Scientist: The target is a bacterial DUF4180 domain-containing protein: MEIIEHSLKGIKVAEVISNEIIIQNLEDAIDLMGNIYYQGFDKLILYQKNITADFFDLKTKLAGDILQKFAQYQLPLIIIGDFSIYSSKSLNDFIYESNQGRQVRFQSSLNEALNVL

The starting nanobody is: EVQLQESGGGLVQAGGSLRLSCAASGSTLANKPTGWYRQAPGKQREVVAVILRNGGTEYVDSVKGRFTISRDNAKNTVYLQMNSLKPEDTAVYYCNVLIRGPPFRIEWGKGTLVTVSS

Modelled complex:
Amino acid sequence: MEIIEHSLKGIKVAEVISNEIIIQNLEDAIDLMGNIYYQGFDKLILYQKNITADFFDLKTKLAGDILQKFAQYQLPLIIIGDFSIYSSKSLNDFIYESNQGRQVRFQSSLNEALNVL
Amino acid sequence: EVQLQESGGGLVQAGGSLRLSCAASGSTLANKPTGWYRQAPGKQREVVAVILRNGGTEYVDSVKGRFTISRDNAKNTVYLQMNSLKPEDTAVYYCNVLIRGPPFRIEWGKGTLVTVSS
């Protein structure tokens, strides 16, 4: 796992780079948040491919649980990926609603992620 | 409640060595981000060495190759081995540990003074 630092207007953002699933469950999400917080980062960027597919199946409740933890810990998260591949109305509504706030956002590219910081 | 107690500071001549200890009570240090920071007179506190969750270590460039951080889970203690000390290493050294929360917070020790004479 590699972390690329982006510094924008005095805000430190951690972009996590990996070929592996980094978040398999809720505890993995909290552990990652703890490491980047301890290293002084203010925000987190993750890629869709580094998150278990179960996250994107709302029947598992994993997405809701994880987003709640990011909110409780006050650590903004951006997930980069291709979300147009999903046909579930409930998932698409979930993504749309999340994108109306600043706590957790879904973006299609790093450039877009950095523009909404 | 986590309490951290540093020890092992003192006066040493340049080129010498010291080993700092940070004993924790009230919670385990195992699997928690923990590390050593230092503050020289009139300067901001800076990172020296850290152990992240899953054991990764990071050092500030000025101490790489000279300082080694380690953790003994059985003694619930984190150490800083400081070799080839220089006068610019003179500072109060603090250990800390991440408290998971929510919210996250960092608990700090009281500090131990290291003075390196030329």
């Amino acid at each position: 796992m590699e972390i690329i630092e982006h510094s924008l207007k005095g805000i430190k953002v951690a972009e996590v780079i990996s070929n592996e699933i980094i978040i398999q469950n809720l505890e993995d999400a909290i552990d990652l948040m703890g490491n980047i917080y301890y290293q002084g980062f203010d925000k987190l960027i993750l890629y869709q491919k580094n998150i278990t597919a179960d996250f994107f199946d709302l029947k598992t409740k994993l997405a809701g649980d994880i987003l709640q933890k990011f909110a409780q810990y006050q650590l903004p998260l951006i997930i980069i990926g291709d979300f147009s591949i999903y046909s579930s109305k409930s998932l698409n509504d979930f993504i749309y609603e999340s994108n109306q706030g600043r706590q957790v956002r879904f973006q299609s590219s790093l450039n877009e992620a950095l523009n909404v910081l | 409640e986590v309490q951290l107690q540093e020890s092992g500071g003192g006066l040493v001549q340049a080129g010498g060595s010291l080993r700092l200890s940070c004993a924790a009570s009230g919670s385990t240090l195992a699997n928690k981000p923990t590390g050593w920071y230092r503050q020289a007179p009139g300067k901001q506190r800076e990172v020296v060495a850290v152990i992240l969750r899953n054991g990764g270590t990071e050092y500030v460039d000025s101490v790489k190759g000279r300082f080694t951080i380690s953790r003994d889970n059985a003694k619930n203690t984190v150490y800083l081995q400081m070799n080839s000390l220089k006068p610019e290493d003179t500072a109060v050294y603090y250990c800390n540990v991440l408290i998971r929360g929510p919210p996250f917070r960092i608990e700090w020790g009281k500090g131990t003074l290291v003075t390196v004479s030329s």

How does it sit?

Colleague: Every structure and binding effect here is a computational prediction, not a measurement. Numbering runs sequentially along each chain, without an antibody scheme. The nanobody covers a mostly helical patch. Its Pro33, Val50, Leu52, Asn96 and Ile106 gather around target Tyr38, while its Leu98 and Phe104 rest against target Gly34 and Tyr37. Binder Arg53 and Arg100 form salt bridges with target Asp31 and Glu27, respectively.

Scientist: What does R105I do in CDR3?

Colleague: It is predicted to be tolerated, with little change. The arginine only grazes target Tyr37, and isoleucine makes no lasting contact. Binder Phe104 loses its backbone hydrogen bond to that tyrosine, while binder Leu98 gains contact with target Tyr38. We keep the starting design.

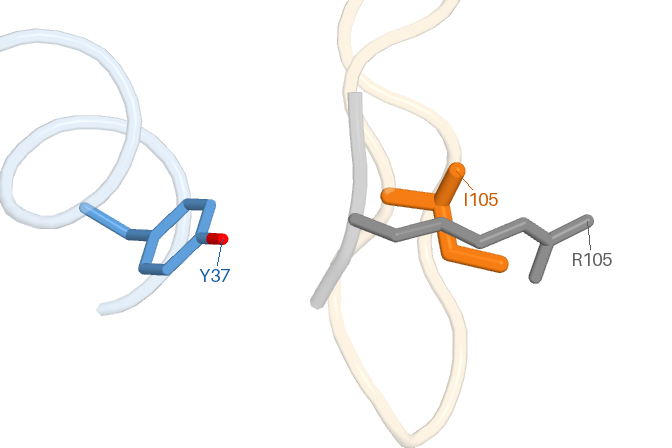
R105I near target Tyr37, with the old side chain gray, the new one orange and target residues blue. Each close-up shows one of several predicted models, with close polar atoms joined by dashes; the description keeps to bonds found in a majority of the models.

Scientist: And L52W/N96G/P102V/F104Y?

Colleague: Computed binding goes down sharply. In CDR2, tryptophan trades leucine's contacts with target Tyr38 and Gln39 for Met1, Leu32 and Asn35. In CDR3, glycine removes a side chain that packs against target Tyr38, though its backbone makes a hydrogen bond there. The valine and tyrosine keep their predecessors' contacts. Looser packing around Tyr38 may be responsible, but no mutation is isolated.

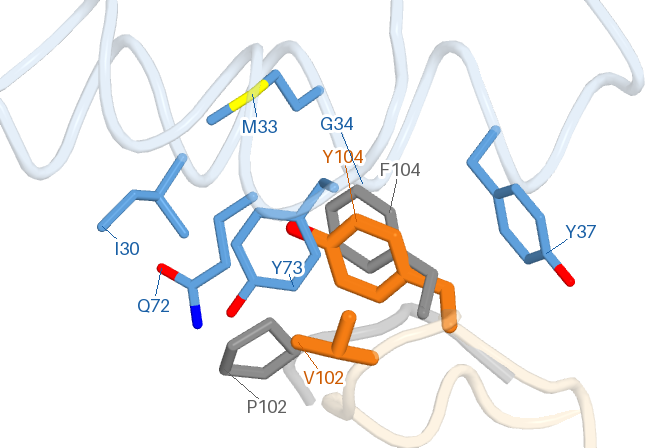
F104Y and P102V with target Met33, Gly34, Tyr37, Gln72 and Tyr73.

Scientist: What about N31D/P33L in CDR1?

Colleague: The pair is predicted to strengthen binding and becomes the best design so far. Binder position 31 has no stable contact either way. Leucine keeps proline's contact with target Tyr38 and also reaches Asn35, plausibly covering the helix more fully. The binder's framework Tyr37 now meets target Tyr38, and its Arg53 adds a salt bridge to target Glu27, although a contact with target Gln39 and a hydrogen bond to Asn35 disappear. Neither mutation can take sole credit.

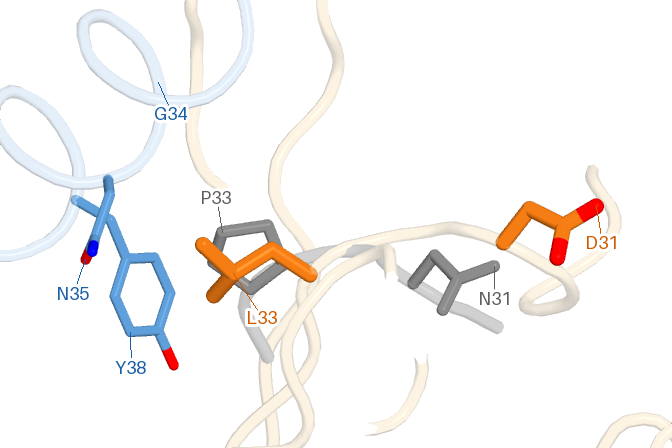
P33L and N31D with target Gly34, Asn35 and Tyr38.

Scientist: How does I106W fare in CDR3?

Colleague: The calculation strongly disfavors it and finds no reliable binding pose. Isoleucine nestles against target Tyr37 and Tyr38, where tryptophan's double ring is probably too bulky.

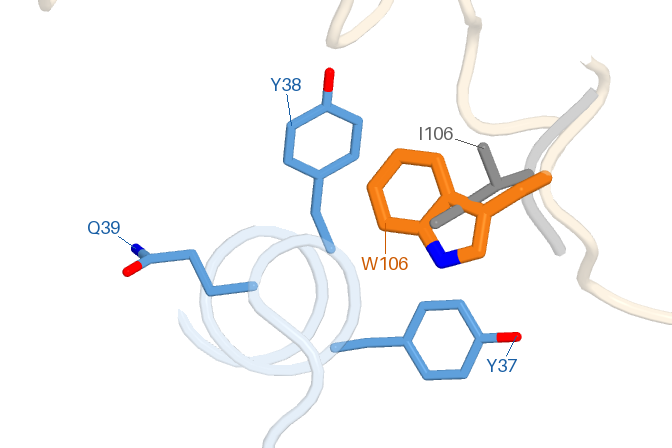
I106W laid onto the earlier pose, with target Tyr37, Tyr38 and Gln39.

Scientist: Take L33Q/R53H/R100T/I106L.

Colleague: That is predicted to be very damaging. Histidine and threonine give up both arginines' salt bridges to target Glu27 and Asp31. Glutamine loses contact with target Tyr38, and the new leucine with target Tyr37. Removing positive charge from an acidic patch is a likely cause, though the lost packing could matter too.

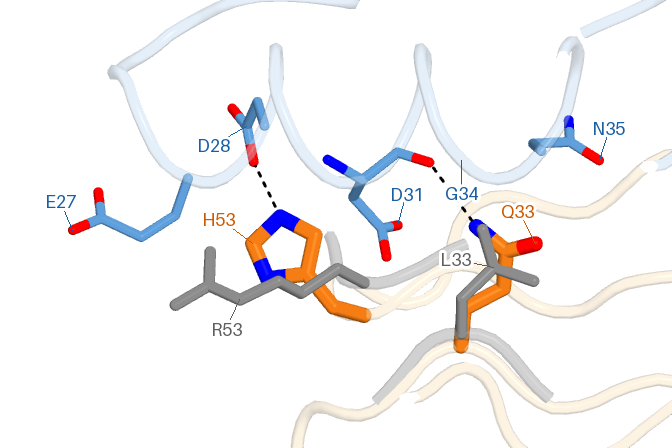
L33Q and R53H with target Glu27, Asp31 and Asn35, the old binder laid onto the new pose.

Scientist: What happens with F104M?

Colleague: Computed binding goes down. Methionine touches target Met33, Gly34, Tyr37 and Tyr73 just as phenylalanine does, so the contacts don't explain it. Perhaps a rigid ring fits between those tyrosines better than a flexible chain.

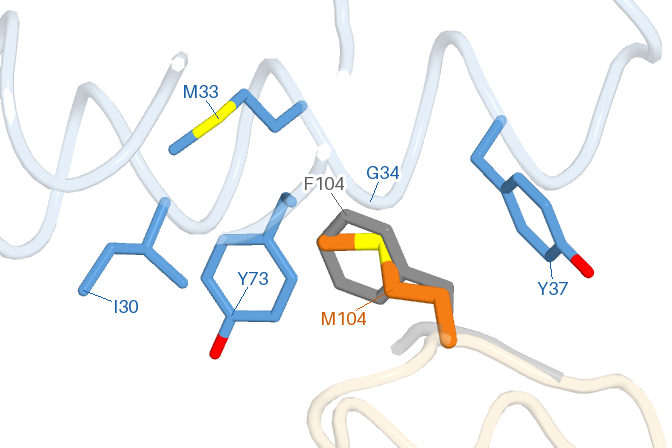
F104M with target Met33, Gly34, Tyr37 and Tyr73.

Scientist: And L33W/F104I?

Colleague: It is heavily disfavored by the calculation, which leaves the pose uncertain. Tryptophan might crowd leucine's place by target Asn35 and Tyr38, and branched isoleucine might fill phenylalanine's site poorly. Either could account for it.

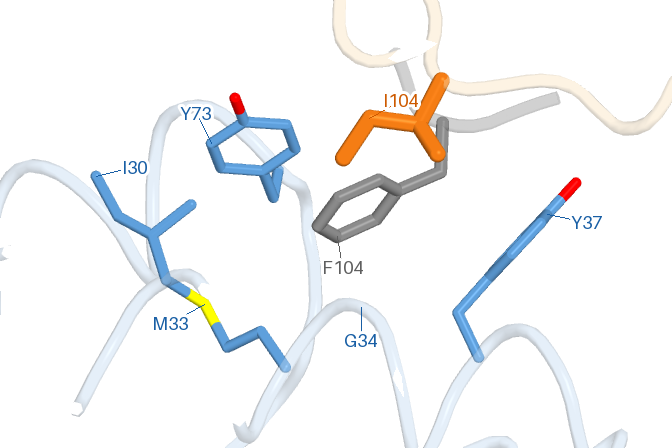
F104I laid onto the earlier pose, with target Met33, Gly34, Tyr37 and Tyr73.

Scientist: What does G35L/L52F/F104Y/R105D give?

Colleague: A steep fall in computed binding, with no dependable pose. Binder Gly35 and Leu52, which brush target Tyr38 and Asn35 respectively, both grow. Binder position 104 gains a hydroxyl in a largely hydrophobic site, and 105 reverses its charge. Crowding is plausible, but the causes can't be separated.

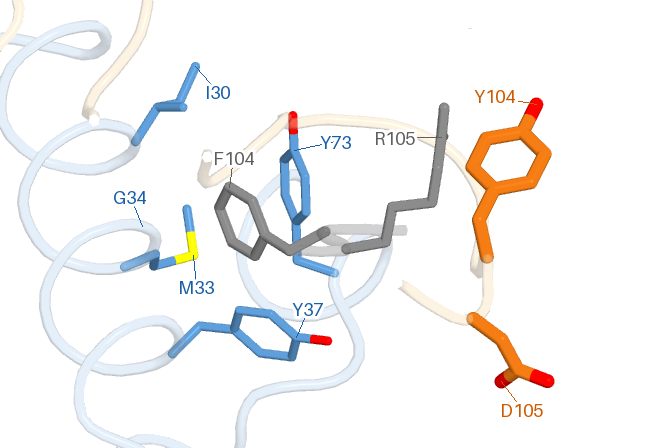
F104Y and R105D laid onto the earlier pose, with target Met33, Gly34, Tyr37 and Tyr73.

Scientist: How about L33T/R53K/L98Y/R100Y?

Colleague: This set is predicted to weaken binding greatly, and no trustworthy pose emerges. Threonine shortens the side chain by target Tyr38, and tyrosine adds bulk against target Gly34. Facing target Glu27 and Asp31, lysine keeps its charge but the other tyrosine has none. Any of these might contribute.

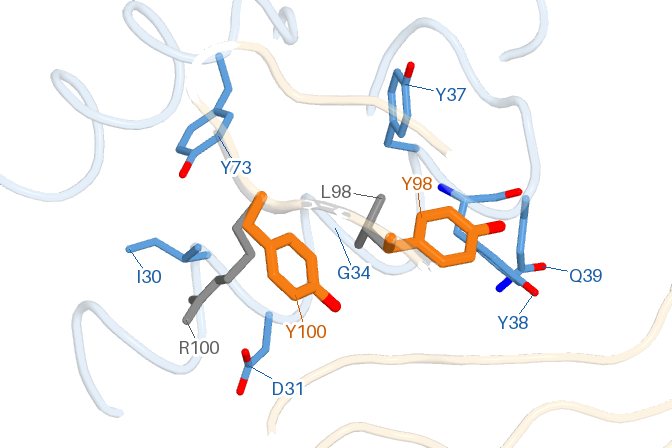
R100Y and L98Y laid onto the earlier pose, with target Ile30, Asp31, Gly34 and Tyr37.

Scientist: And R100F by itself?

Colleague: Computed binding drops steeply, and the pose is unresolved. Arginine lies along target Ile30 and pairs with Glu27 and Asp31. Phenylalanine could supply hydrophobic contact but no salt bridge, which suggests the charge matters. That also fits the trials containing threonine or tyrosine here.

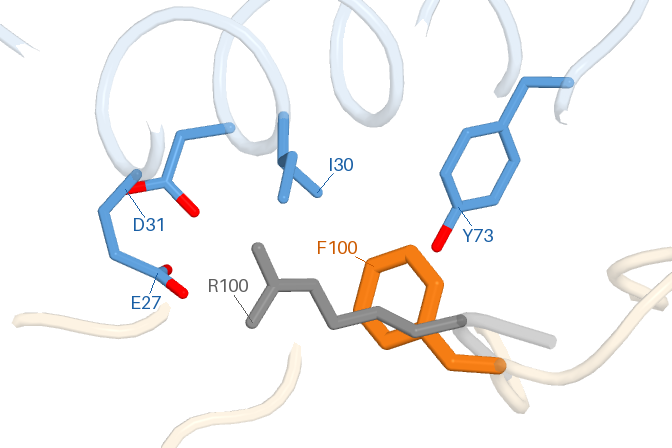
R100F laid onto the earlier pose, with target Glu27, Ile30, Asp31 and Tyr73.

Scientist: What does E58Q do in CDR2?

Colleague: It is favored by the calculation and joins the best design so far. Glutamate has no stable target contact, whereas glutamine hydrogen-bonds to target Gln39. The neutral amide can both donate and accept hydrogen bonds, which probably suits another glutamine.

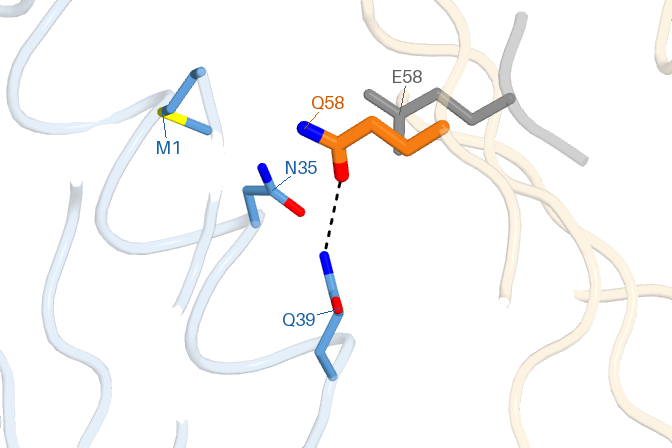
E58Q with target Met1, Asn35 and Gln39.

Scientist: What about F104R?

Colleague: It is predicted to be severely damaging, with no credible pose. Arginine would put a charge where phenylalanine packs among target Met33, Tyr37 and Tyr73, and burying it there is likely costly.

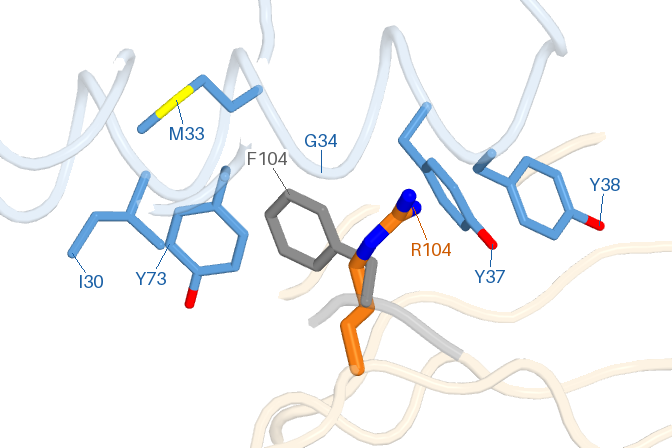
F104R laid onto the earlier pose, with target Met33, Gly34, Tyr37 and Tyr73.

Scientist: And I99V/R105K in CDR3?

Colleague: Computed binding hardly moves, so neither mutation is kept. Both are conservative swaps. Binder position 99 has no lasting target contact before or after, and lysine merely gives up arginine's glancing touch on target Tyr37.

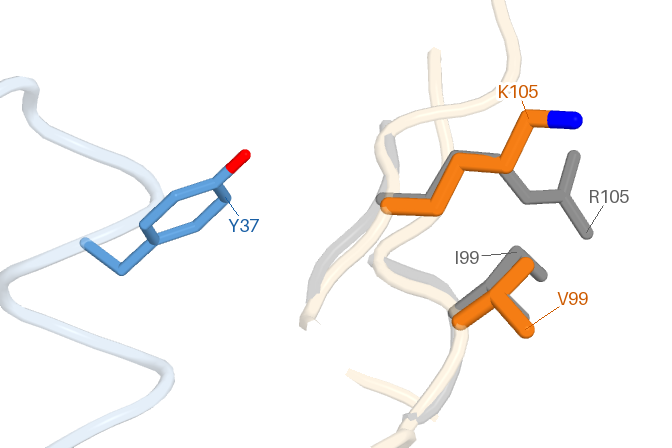
R105K and I99V near target Tyr37.

Scientist: How does G35Y fare in CDR1?

Colleague: The calculation strongly disfavors it and cannot place the binder with confidence. Glycine sits just beside target Tyr38, and its lack of a side chain may leave room for that ring. The trial containing leucine here fits that reading.

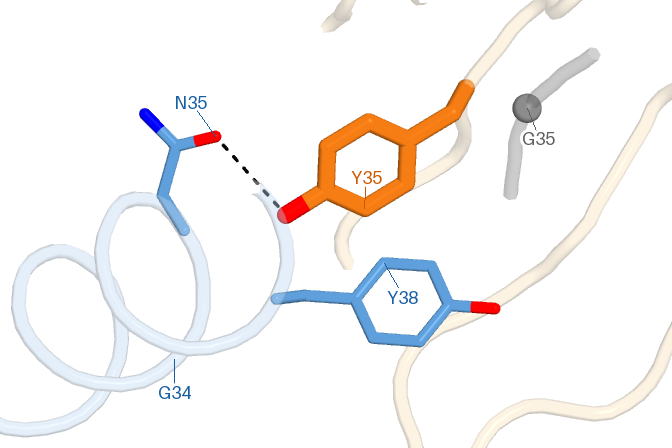
G35Y with target Gly34, Asn35 and Tyr38.

Scientist: Take V50N/N96I.

Colleague: The pair is predicted to weaken binding. Both positions still touch target Tyr38, and binder Val47 joins them. But isoleucine cannot make Asn96's hydrogen bond to it, and polar asparagine replaces hydrophobic valine. The ring's surroundings may need each kind of chemistry in its original place.

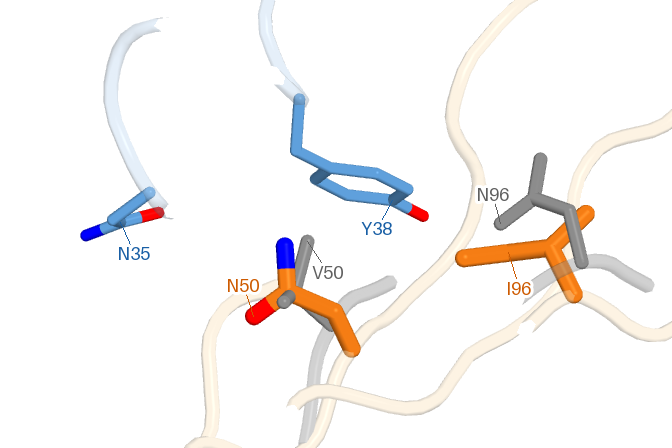
V50N and N96I with target Asn35 and Tyr38.

Scientist: What happens with R53Y/P102Y?

Colleague: Computed binding goes far down. Binder Tyr102 adds packing and a hydrogen bond to the backbone of target Gln72, and binder Gly101 bonds to target Tyr73. Binder Tyr53 still touches target Asp31 but loses the salt bridge. That loss may outweigh the gains, though neither mutation appears alone.

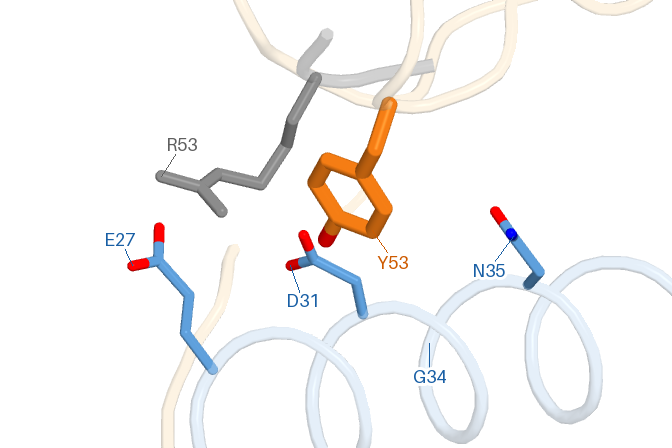
R53Y with target Glu27, Asp31, Gly34 and Asn35.

Scientist: And Q58V/I106T?

Colleague: A large loss of binding is predicted. Valine cannot make glutamine's hydrogen bond to target Gln39, and the smaller, more polar threonine only skims target Tyr37 and Tyr38, where isoleucine packs. Both losses probably count.

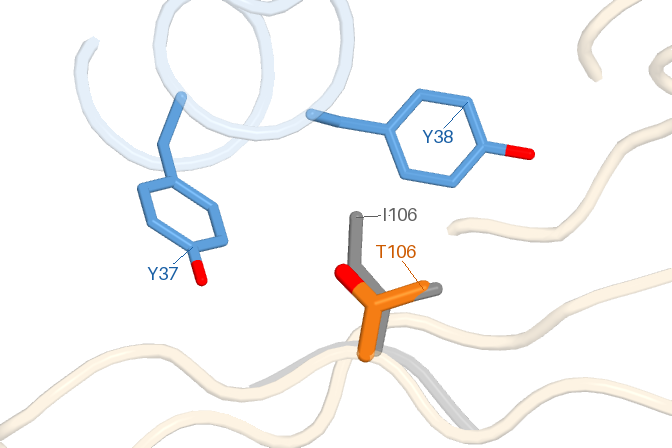
I106T with target Tyr37 and Tyr38.

Scientist: What does A30S/V50I/L52T/P103R do?

Colleague: It is predicted to be advantageous, and we carry the set forward. In CDR2, the larger Ile50 keeps target Tyr38 and reaches Gln39, while Thr52 eases away from target Asn35. In CDR3, Arg103 hydrogen-bonds to target Gln74, where proline only brushed Tyr73. The backbone of binder Gly101 bonds to target Gln72 and Tyr73, although binder Arg53 and Pro102 shed some packing. Position 30 in CDR1 stays out of contact. The added packing and hydrogen bonds plausibly help, but the credit can't be divided.

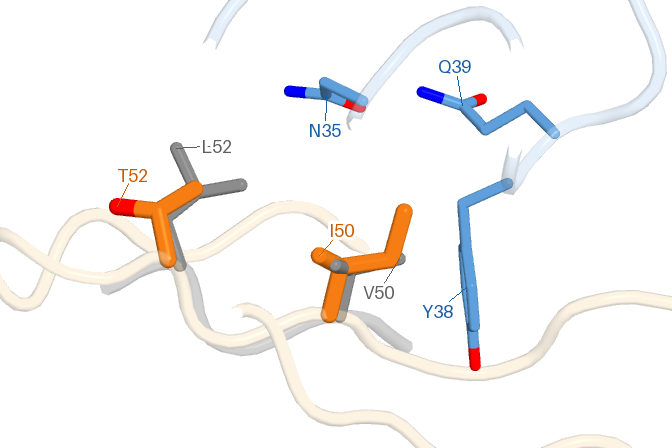
V50I and L52T with target Asn35, Tyr38 and Gln39.

Scientist: Which design is best overall?

Colleague: That last one, carrying A30S/N31D/P33L/V50I/L52T/E58Q/P103R. The calculation favors it far above the start and is confident in its interface. Its sequence is: EVQLQESGGGLVQAGGSLRLSCAASGSTLSDKLTGWYRQAPGKQREVVAIITRNGGTQYVDSVKGRFTISRDNAKNTVYLQMNSLKPEDTAVYYCNVLIRGPRFRIEWGKGTLVTVSS

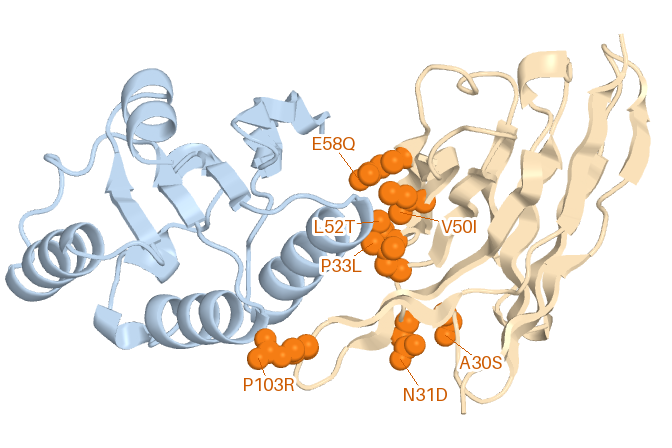
The final complex, with the target pale blue, the binder pale orange and side chains differing from the start as orange spheres.

Scientist: So what does this target want from a binder?

Colleague: The predictions favor close packing around target Tyr37 and Tyr38, from aliphatic side chains at binder positions 33, 50, 98 and 106. They favor Asn96 as a hydrogen-bonding partner for target Tyr38, and Phe104 against target Met33, Gly34, Tyr37 and Tyr73. Binder Arg53 and Arg100 complement target Glu27 and Asp31. At the edges, binder Gln58 bonds to target Gln39, and the CDR3 tip, including Arg103, bonds to target Gln72 through Gln74. Binder positions 99 and 105 appear more forgiving.

The clearest things to avoid, going by predictions for single mutations, are large rings at binder positions 35 and 106, methionine or arginine at 104, and an uncharged ring in place of Arg100.